# Side-chain chemistry of a minibinder against a toluene transporter

A surface that mixes exposed hydrocarbon with charges of both signs poses an awkward problem: a binder must cover the nonpolar groups while leaving nearby charges paired or solvated. The site considered here, on a toluene transporter from *Telmatospirillum siberiense*, is such a surface, assembled from helices, strands and loops. The starting design is a 71-residue minibinder that meets it mainly through its second and third helices. All structures and binding effects described here are computed, and none has been measured.

Target sequence (possibly a single domain of the protein): MLTRRTVMTTIAFASCLMTSPGLIRCAWAQADERAVAFIKGTSDQLVAIANDEGSQQQKRHRLREVIDASVDVDDIAHFCLGRFWRIATPDQQADYLALFHDLLVTKIASHLGDYQGVRVIMGQARASGDTEIVITKVVRPENPVIQVEWVISIATGSPRIVDLLAEGTSLRLTQRADFASYLTHHQYNVQDLIDGMRHLVALNGS

Starting binder sequence: MTREERLERVFDELRRRKGGDFEPDIDDDERAAFELAAARSEEGQRLILREFFPDPDDARDAYADLLEELE

In silico complex, binder last:
């Protein structure tokens, strides 16, 4: 009796799921809604930091916390090194990842002042392969509106940003091409890249 | 044209200039990223070509030939 009742409850629930086109759209809409909420939450934190009157050091610290929670920095760094990752030693890989993280935080922090008064208008999300893409419009005072697509992965078990497309141009692919150009002019010596990154970190006082 | 077909056109240009049996050494995640980038902008296609041509002028020329094919 209980087994048949449990089966009938499961069948009735499953039948409702299978006969409702809105339920399939609801499953995708839940992923889309989570992705939009994630970007809304992340962008709200970034906007708050950009408008904060705290010191640059305080802003950098808060920014690092947001980046660590929201961005898969190691995945981005690995992608940016591309085929040269495989010729780097484990120690070079570790040094590169740490330096990339510091330079990313410093680069974003140095441009936060350009985003005072910014508004981020949420658009729709859509799946793209194993990622979700959230479309937004970034509105800055006295500047053209920029369309930004946020590429989000759930491979780590929680949503993490793995790329941005600014007006359709991938930031991680841009950085990847710059690293490839640099390494080509430095005889494919990954240590030369790492030394250059270390020099930049030292100049920025991070 | 699908994202896969668009990226394959970029790789056809690479093969033409590098030799007909050239294949980019990329994994599935990198291929997916390239497919998206090439589908979204001309700059994405240029950036993919730049990785495999050390001289920026060669990458520009490869992209120009690619555009003539796409019409």
């Amino acid at each position: 009796m209980l087994t048949r009742r449990t089966v009938m409850t499961t069948i009735a629930f499953a039948s409702c799921l299978m006969t409702s086109p809105g339920l399939i759209r609801c499953a995708w809409a839940q992923a889309d809604e989570r992705a939009v909420a994630f970007i809304k939450g992340t962008s709200d934190q970034l906007v708050a930091i950009a408008n904060d009157e705290g010191s640059q050091q305080q802003k950098r610290h808060r920014l690092r916390e947001v980046i660590d929670a929201s961005v898969d920095v190691d995945d981005i760094a690995h992608f940016c090194l591309g085929r040269f990752w495989r010729i780097a030693t484990p120690d070079q890989q570790a040094d590169y990842l740490a330096l990339f993280h510091d330079l990313l935080v410093t680069k974003i922090a140095s441009h936060l002042g350009d985003y005072q008064g910014v508004r981020v208008i949420m658009g729709q999300a859509r799946a793209s392969g194993d990622t979700e893409i959230v479309i937004t419009k970034v509105v800055r005072p006295e500047n053209p509106v920029i369309q930004v697509e946020w590429v989000i992965s759930i491979a780590t078990g929680s949503p993490r940003i793995v790329d941005l497309l600014a007006e359709g141009t991938s930031l991680r692919l841009t950085q990847r091409a710059d690293f490839a150009s640099y390494l080509t002019h430095h005889q494919y010596n990954v240590q030369d890249l790492i030394d250059g990154m270390r020099h930049l970190v030292a100049l920025n006082g991070s | 044209m699908t994202r896969e077909e668009r990226l394959e056109r970029v790789f056809d240009e690479l093969r033409r200039r590098k030799g007909g049996d050239f294949e980019p050494d990329i994994d599935d995640d990198e291929r997916a990223a390239f497919e998206l980038a090439a589908a979204r902008s001309e700059e994405g296609q240029r950036l993919i070509l730049r990785e495999f041509f050390p001289d920026p002028d060669d990458a520009r020329d490869a992209y120009a030939d690619l555009l003539e094919e796409l019409e």

Each trial makes a mutation in the working design, the best binder up to that point, and is compared with it. A mutation is carried forward only if it improves on that design.

## 1. E30→K

E30→K, in binder helix 2, is predicted to bind far more weakly. The glutamate lies against target F79 and R176 and forms a salt bridge with the arginine, whereas the lysine variant has no reliable pose. Charge reversal presumably replaces an attraction to R176 with repulsion.

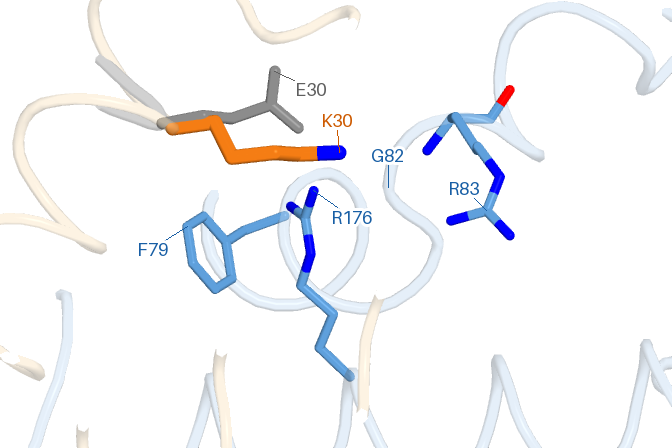
E30→K overlaid on the earlier pose near target F79 and R176, with the old side chain gray, the new one orange and target residues blue. Each close-up shows one of several predicted models, with close polar atoms joined by dashes; only those that persist from model to model count as bonds in the text.

## 2. R50→V

R50→V, in helix 3, greatly underperforms in silico. The arginine forms a salt bridge with target D178, while valine only grazes target A177. A short, neutral side chain cannot replace the ion pair, which probably accounts for much of the loss.

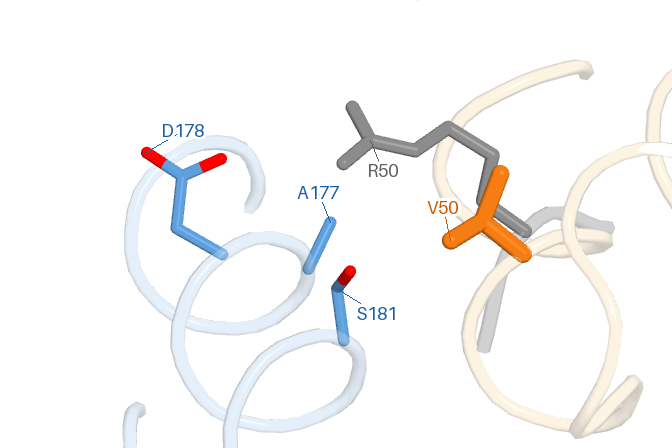
R50→V beside target A177, D178 and S181.

## 3. E30→P

A large predicted loss follows E30→P. No dependable complex emerges to show what replaces the contacts with target F79 and R176. Proline may distort helix 2, but like lysine it also removes the carboxylate that pairs with R176, the simplest explanation for both results.

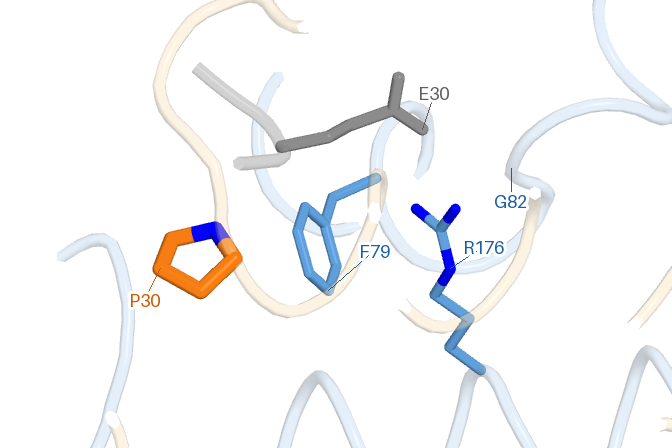
E30→P overlaid on the earlier pose near target F79, G82 and R176.

## 4. R50→Y

R50→Y is predicted to diminish binding sharply. The salt bridge to target D178 disappears, and tyrosine makes no lasting contact with the target. Since a large aromatic residue and a small aliphatic one both fare poorly, the position appears to need positive charge more than bulk.

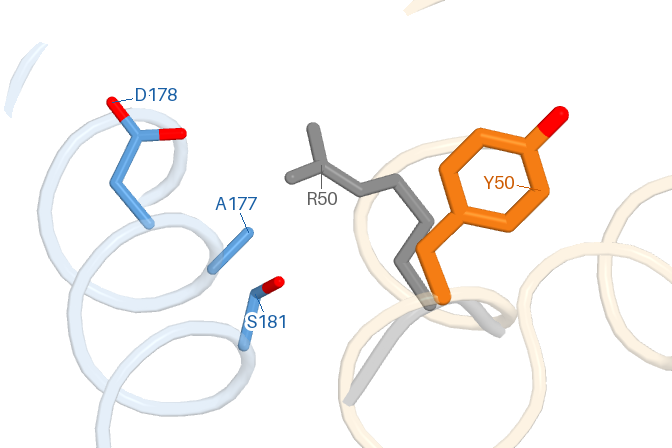
R50→Y beside target A177, D178 and S181.

## 5. S41→P

With S41→P, in the loop between helices 2 and 3, the binder is predicted to bind much more weakly. Serine sits against target G168 and hydrogen-bonds to its backbone; the proline variant cannot be placed with confidence. Proline has no hydrogen-bond donor and restricts the backbone, either of which could upset this close approach.

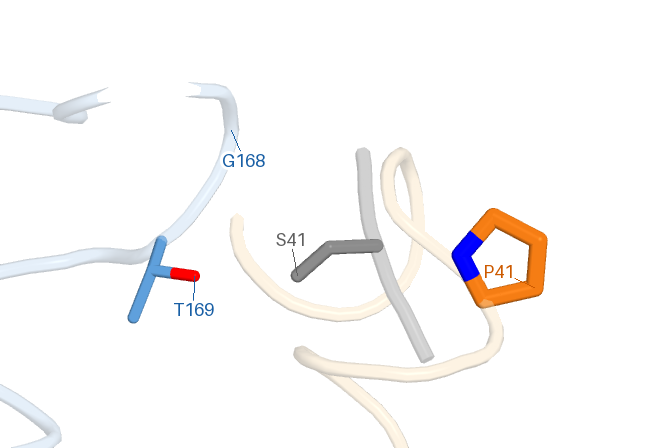
S41→P overlaid on the earlier pose near target G168 and T169.

## 6. S41→K

S41→K also underperforms in silico by a wide margin, and its binding mode is uncertain. Lysine can donate hydrogen bonds, but from the end of a long, flexible chain. Both substitutions suggest that the backbone of target G168 is best met by a small polar group at short range.

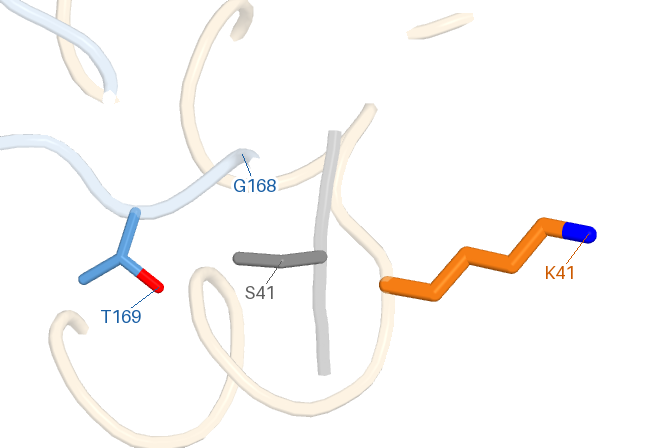
S41→K overlaid on the earlier pose near target G168 and T169.

## 7. D25→N

D25→N, in the loop preceding helix 2, is predicted to diminish binding. Aspartate forms a salt bridge with target R86, which asparagine merely brushes. The two side chains are nearly identical in size and shape, so the charge is the likely source of the difference.

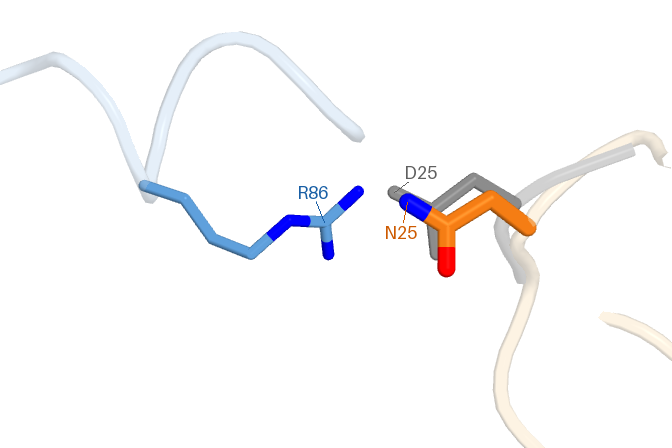
D25→N beside target R86.

## 8. E51→P

E51→P, in helix 3, brings a steep predicted loss. The glutamate forms salt bridges with target R83 and R176, and the proline variant yields no trustworthy pose. The mutation removes an acid shared between these arginines and may also disrupt the helix; this trial cannot separate those effects.

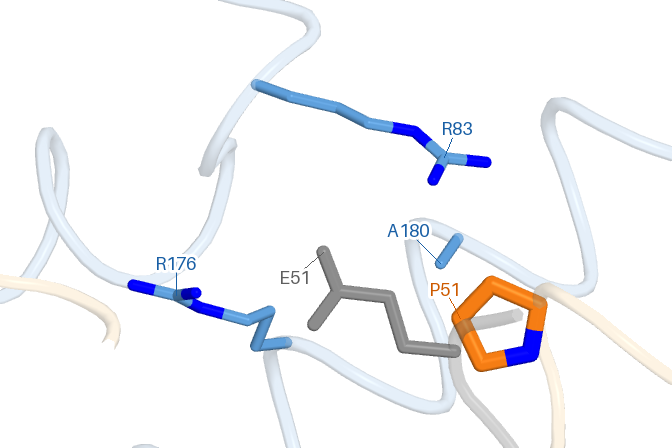
E51→P with target R83, R176 and A180.

## 9. R40→E

The R40→E variant, altered in helix 2, is predicted to bind more weakly. Arginine packs against target E149, L165 and G168 and forms a salt bridge with E149. Glutamate keeps the L165 and G168 contacts and finds a new partner in target R126, but its negative charge lies close to E149. Binder R3 also ends up near R126. The new salt bridge apparently cannot offset the lost one and these like-charge approaches.

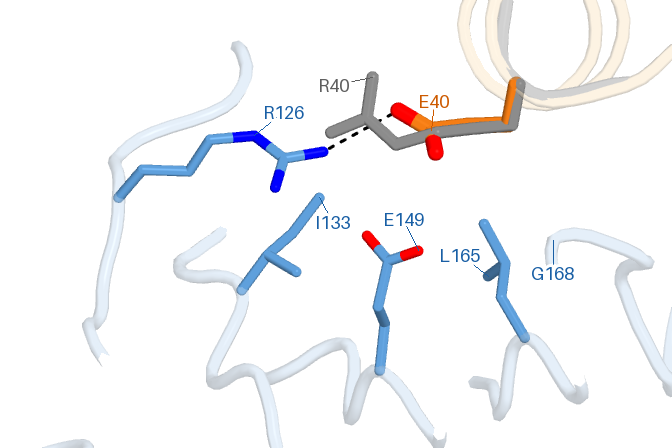
R40→E among target R126, I133, E149, L165 and G168.

## 10. L36→M

L36→M, in helix 2, is predicted to diminish binding greatly. Methionine rests on the same target strand residues as leucine, I133 and L165. Nearby, however, binder R40 stops packing against target E149, and binder S41 loses its hydrogen bond to target G168. Branched leucine may seat the helix in a way that the longer, more flexible methionine does not, so even a conservative exchange can disturb neighboring contacts.

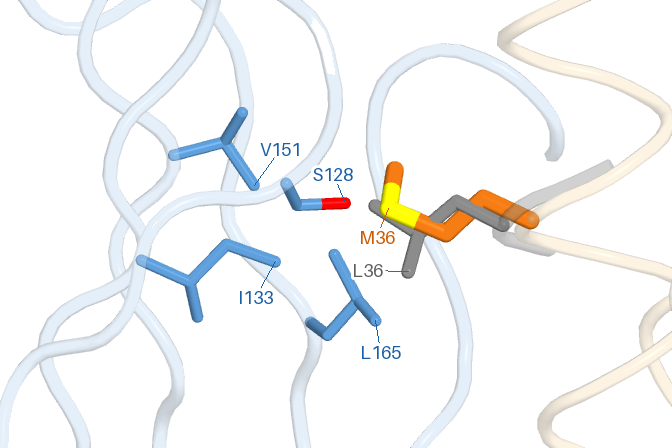
L36→M among target S128, I133, V151 and L165.

## 11. L47→A

For L47→A, in helix 3, the result is a large predicted loss. Leucine covers target L173 and T174, while the alanine variant has no well-defined placement. A methyl group is probably too short to bury this part of the target helix.

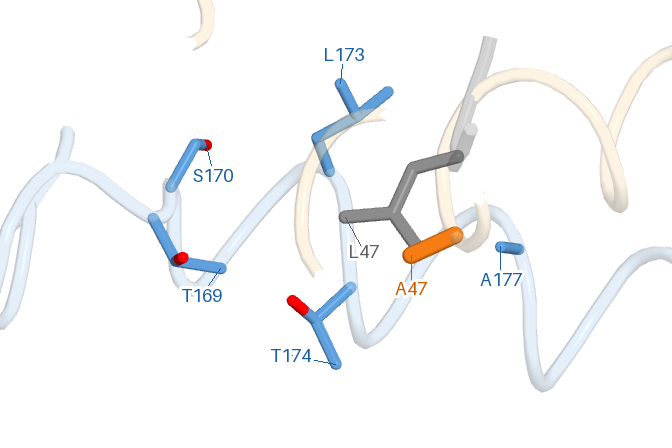
L47→A overlaid on the earlier pose near target L173, T174 and their neighbors.

## 12. F34→N

F34→N, in helix 2, underperforms severely in silico. The phenyl ring lies against target L173 and R176, and without it no convincing complex is obtained. A broad nonpolar face suits both a leucine and the long side chain of an arginine. The smaller, polar asparagine likely leaves that surface poorly covered and may weaken the helix as well.

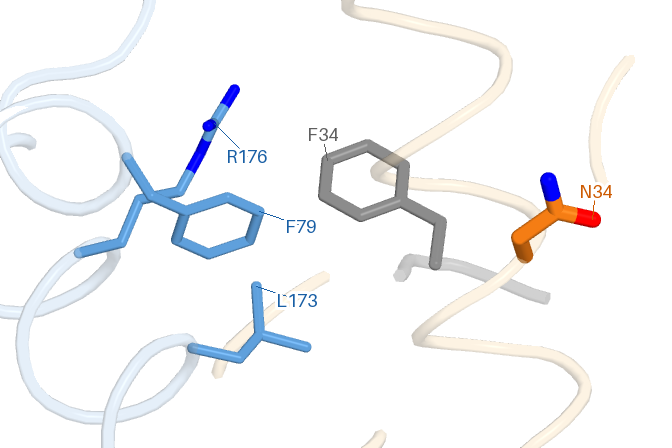
F34→N overlaid on the earlier pose near target F79, L173 and R176.

## 13. E43→K

E43→K, in helix 3, gives a predicted loss. Glutamate and lysine both rest against target T169, so the contacts do not explain the result. Longer-range electrostatics or an effect on the binder's own helix could be responsible.

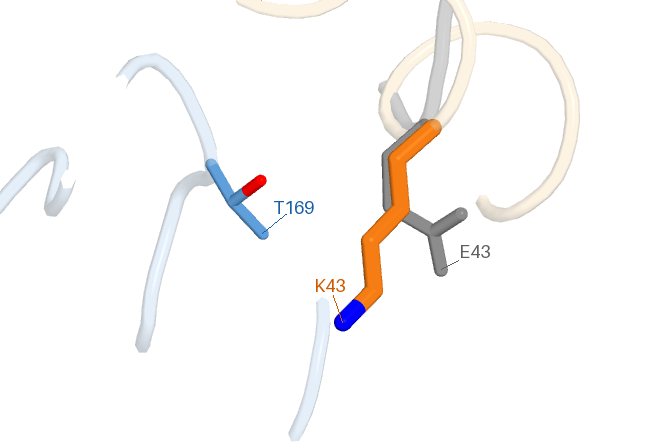
E43→K beside target T169.

## 14. E51→R

E51→R is predicted to bind far more weakly. The variant has no credible pose, and it puts a positive charge where glutamate paired with target R83 and R176. Arginine is well tolerated in helices, so this result and the proline result together point to the missing carboxylate, here probably compounded by repulsion.

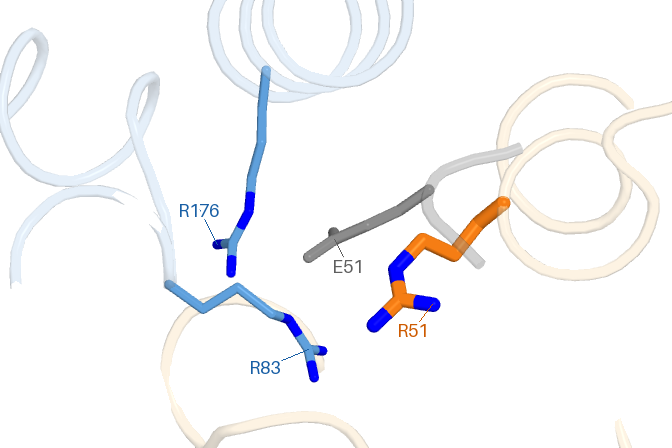
E51→R with target R83 and R176.

## 15. A37→T

A37→T, in helix 2, is predicted to diminish binding drastically. Alanine makes only glancing contact with target S170 and L173, yet the threonine variant cannot be positioned reliably. The β-branched side chain may crowd a narrow gap or destabilize the helix. Light contact does not necessarily mean there is room to grow.

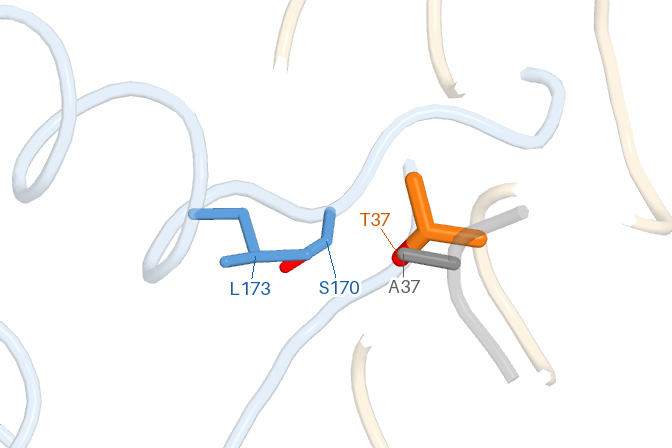
A37→T overlaid on the earlier pose near target S170 and L173.

## 16. F52→Y

F52→Y, in helix 3, is predicted to bind more tightly. Phenylalanine scarcely reaches target R83, whereas tyrosine packs against it. The hydroxyl extends the ring and gives it a polar edge, which plausibly suits an arginine neighbor. Binder E30 loses its packing against target R176, though their salt bridge remains. Y52 becomes part of the working design.

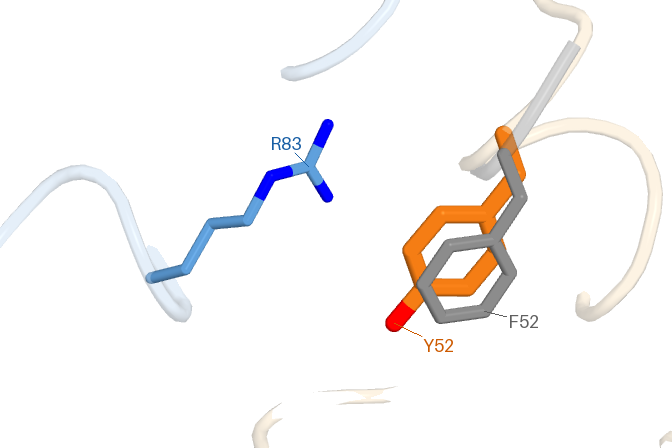
F52→Y beside target R83.

## 17. F53→L

Added to the Y52 design, F53→L outperforms it in silico. Neither side chain at this loop position stays in contact with the target, and the only change noted elsewhere is that binder P54 no longer packs against target S181. The contacts therefore offer no explanation, although an effect on the binder's own packing is possible. L53 is kept.

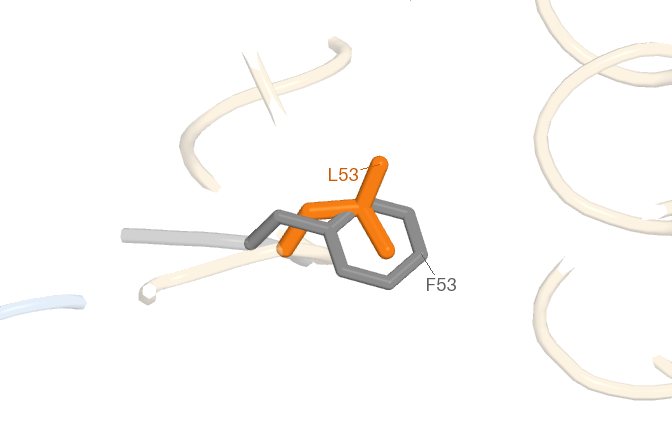
F53→L, with no target residue close enough to be drawn.

## What the predictions favor at this site

The best design overall carries F52→Y + F53→L. It greatly outperforms the starting design in silico, and its interface is predicted with confidence.

Final binder sequence: MTREERLERVFDELRRRKGGDFEPDIDDDERAAFELAAARSEEGQRLILREYLPDPDDARDAYADLLEELE

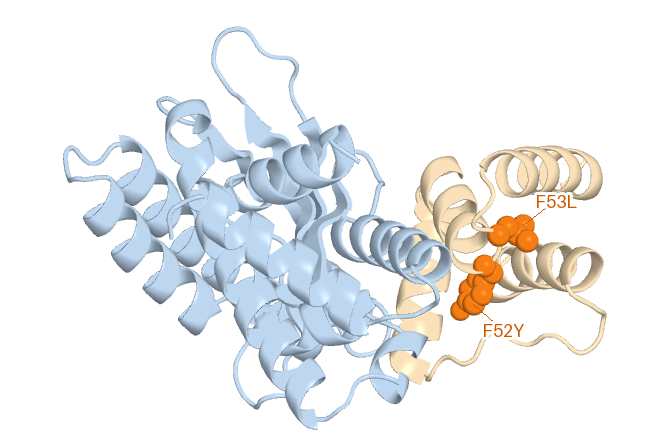
The final complex, with the target pale blue, the binder pale orange and the side chains that differ from the start as orange spheres.

The predictions favor a nonpolar center surrounded by matched charges. Binder F34 and L47 cover target L173, joined in the final model by I48, while leucine at 36 fits the strand residues I133 and L165. Acids at binder positions 25, 30 and 51 face the target's basic group of R86, R176 and R83, and arginines at 40 and 50 pair with target E149 and D178.

Small side chains are preferred at 37 and 41: alanine beside target S170 and L173, and serine against the backbone of target G168. Tyrosine at 52 adds packing against target R83. Glutamate at 43 and leucine at 53 are also favored, for reasons the contacts leave open.

The changes to avoid, on these predictions, are neutralizing or reversing the paired charges, shrinking F34 or L47, enlarging A37 or S41, and placing proline at 30, 41 or 51. Even methionine in place of L36 is disfavored, suggesting that this target discriminates by side-chain shape as well as by hydrophobicity and charge.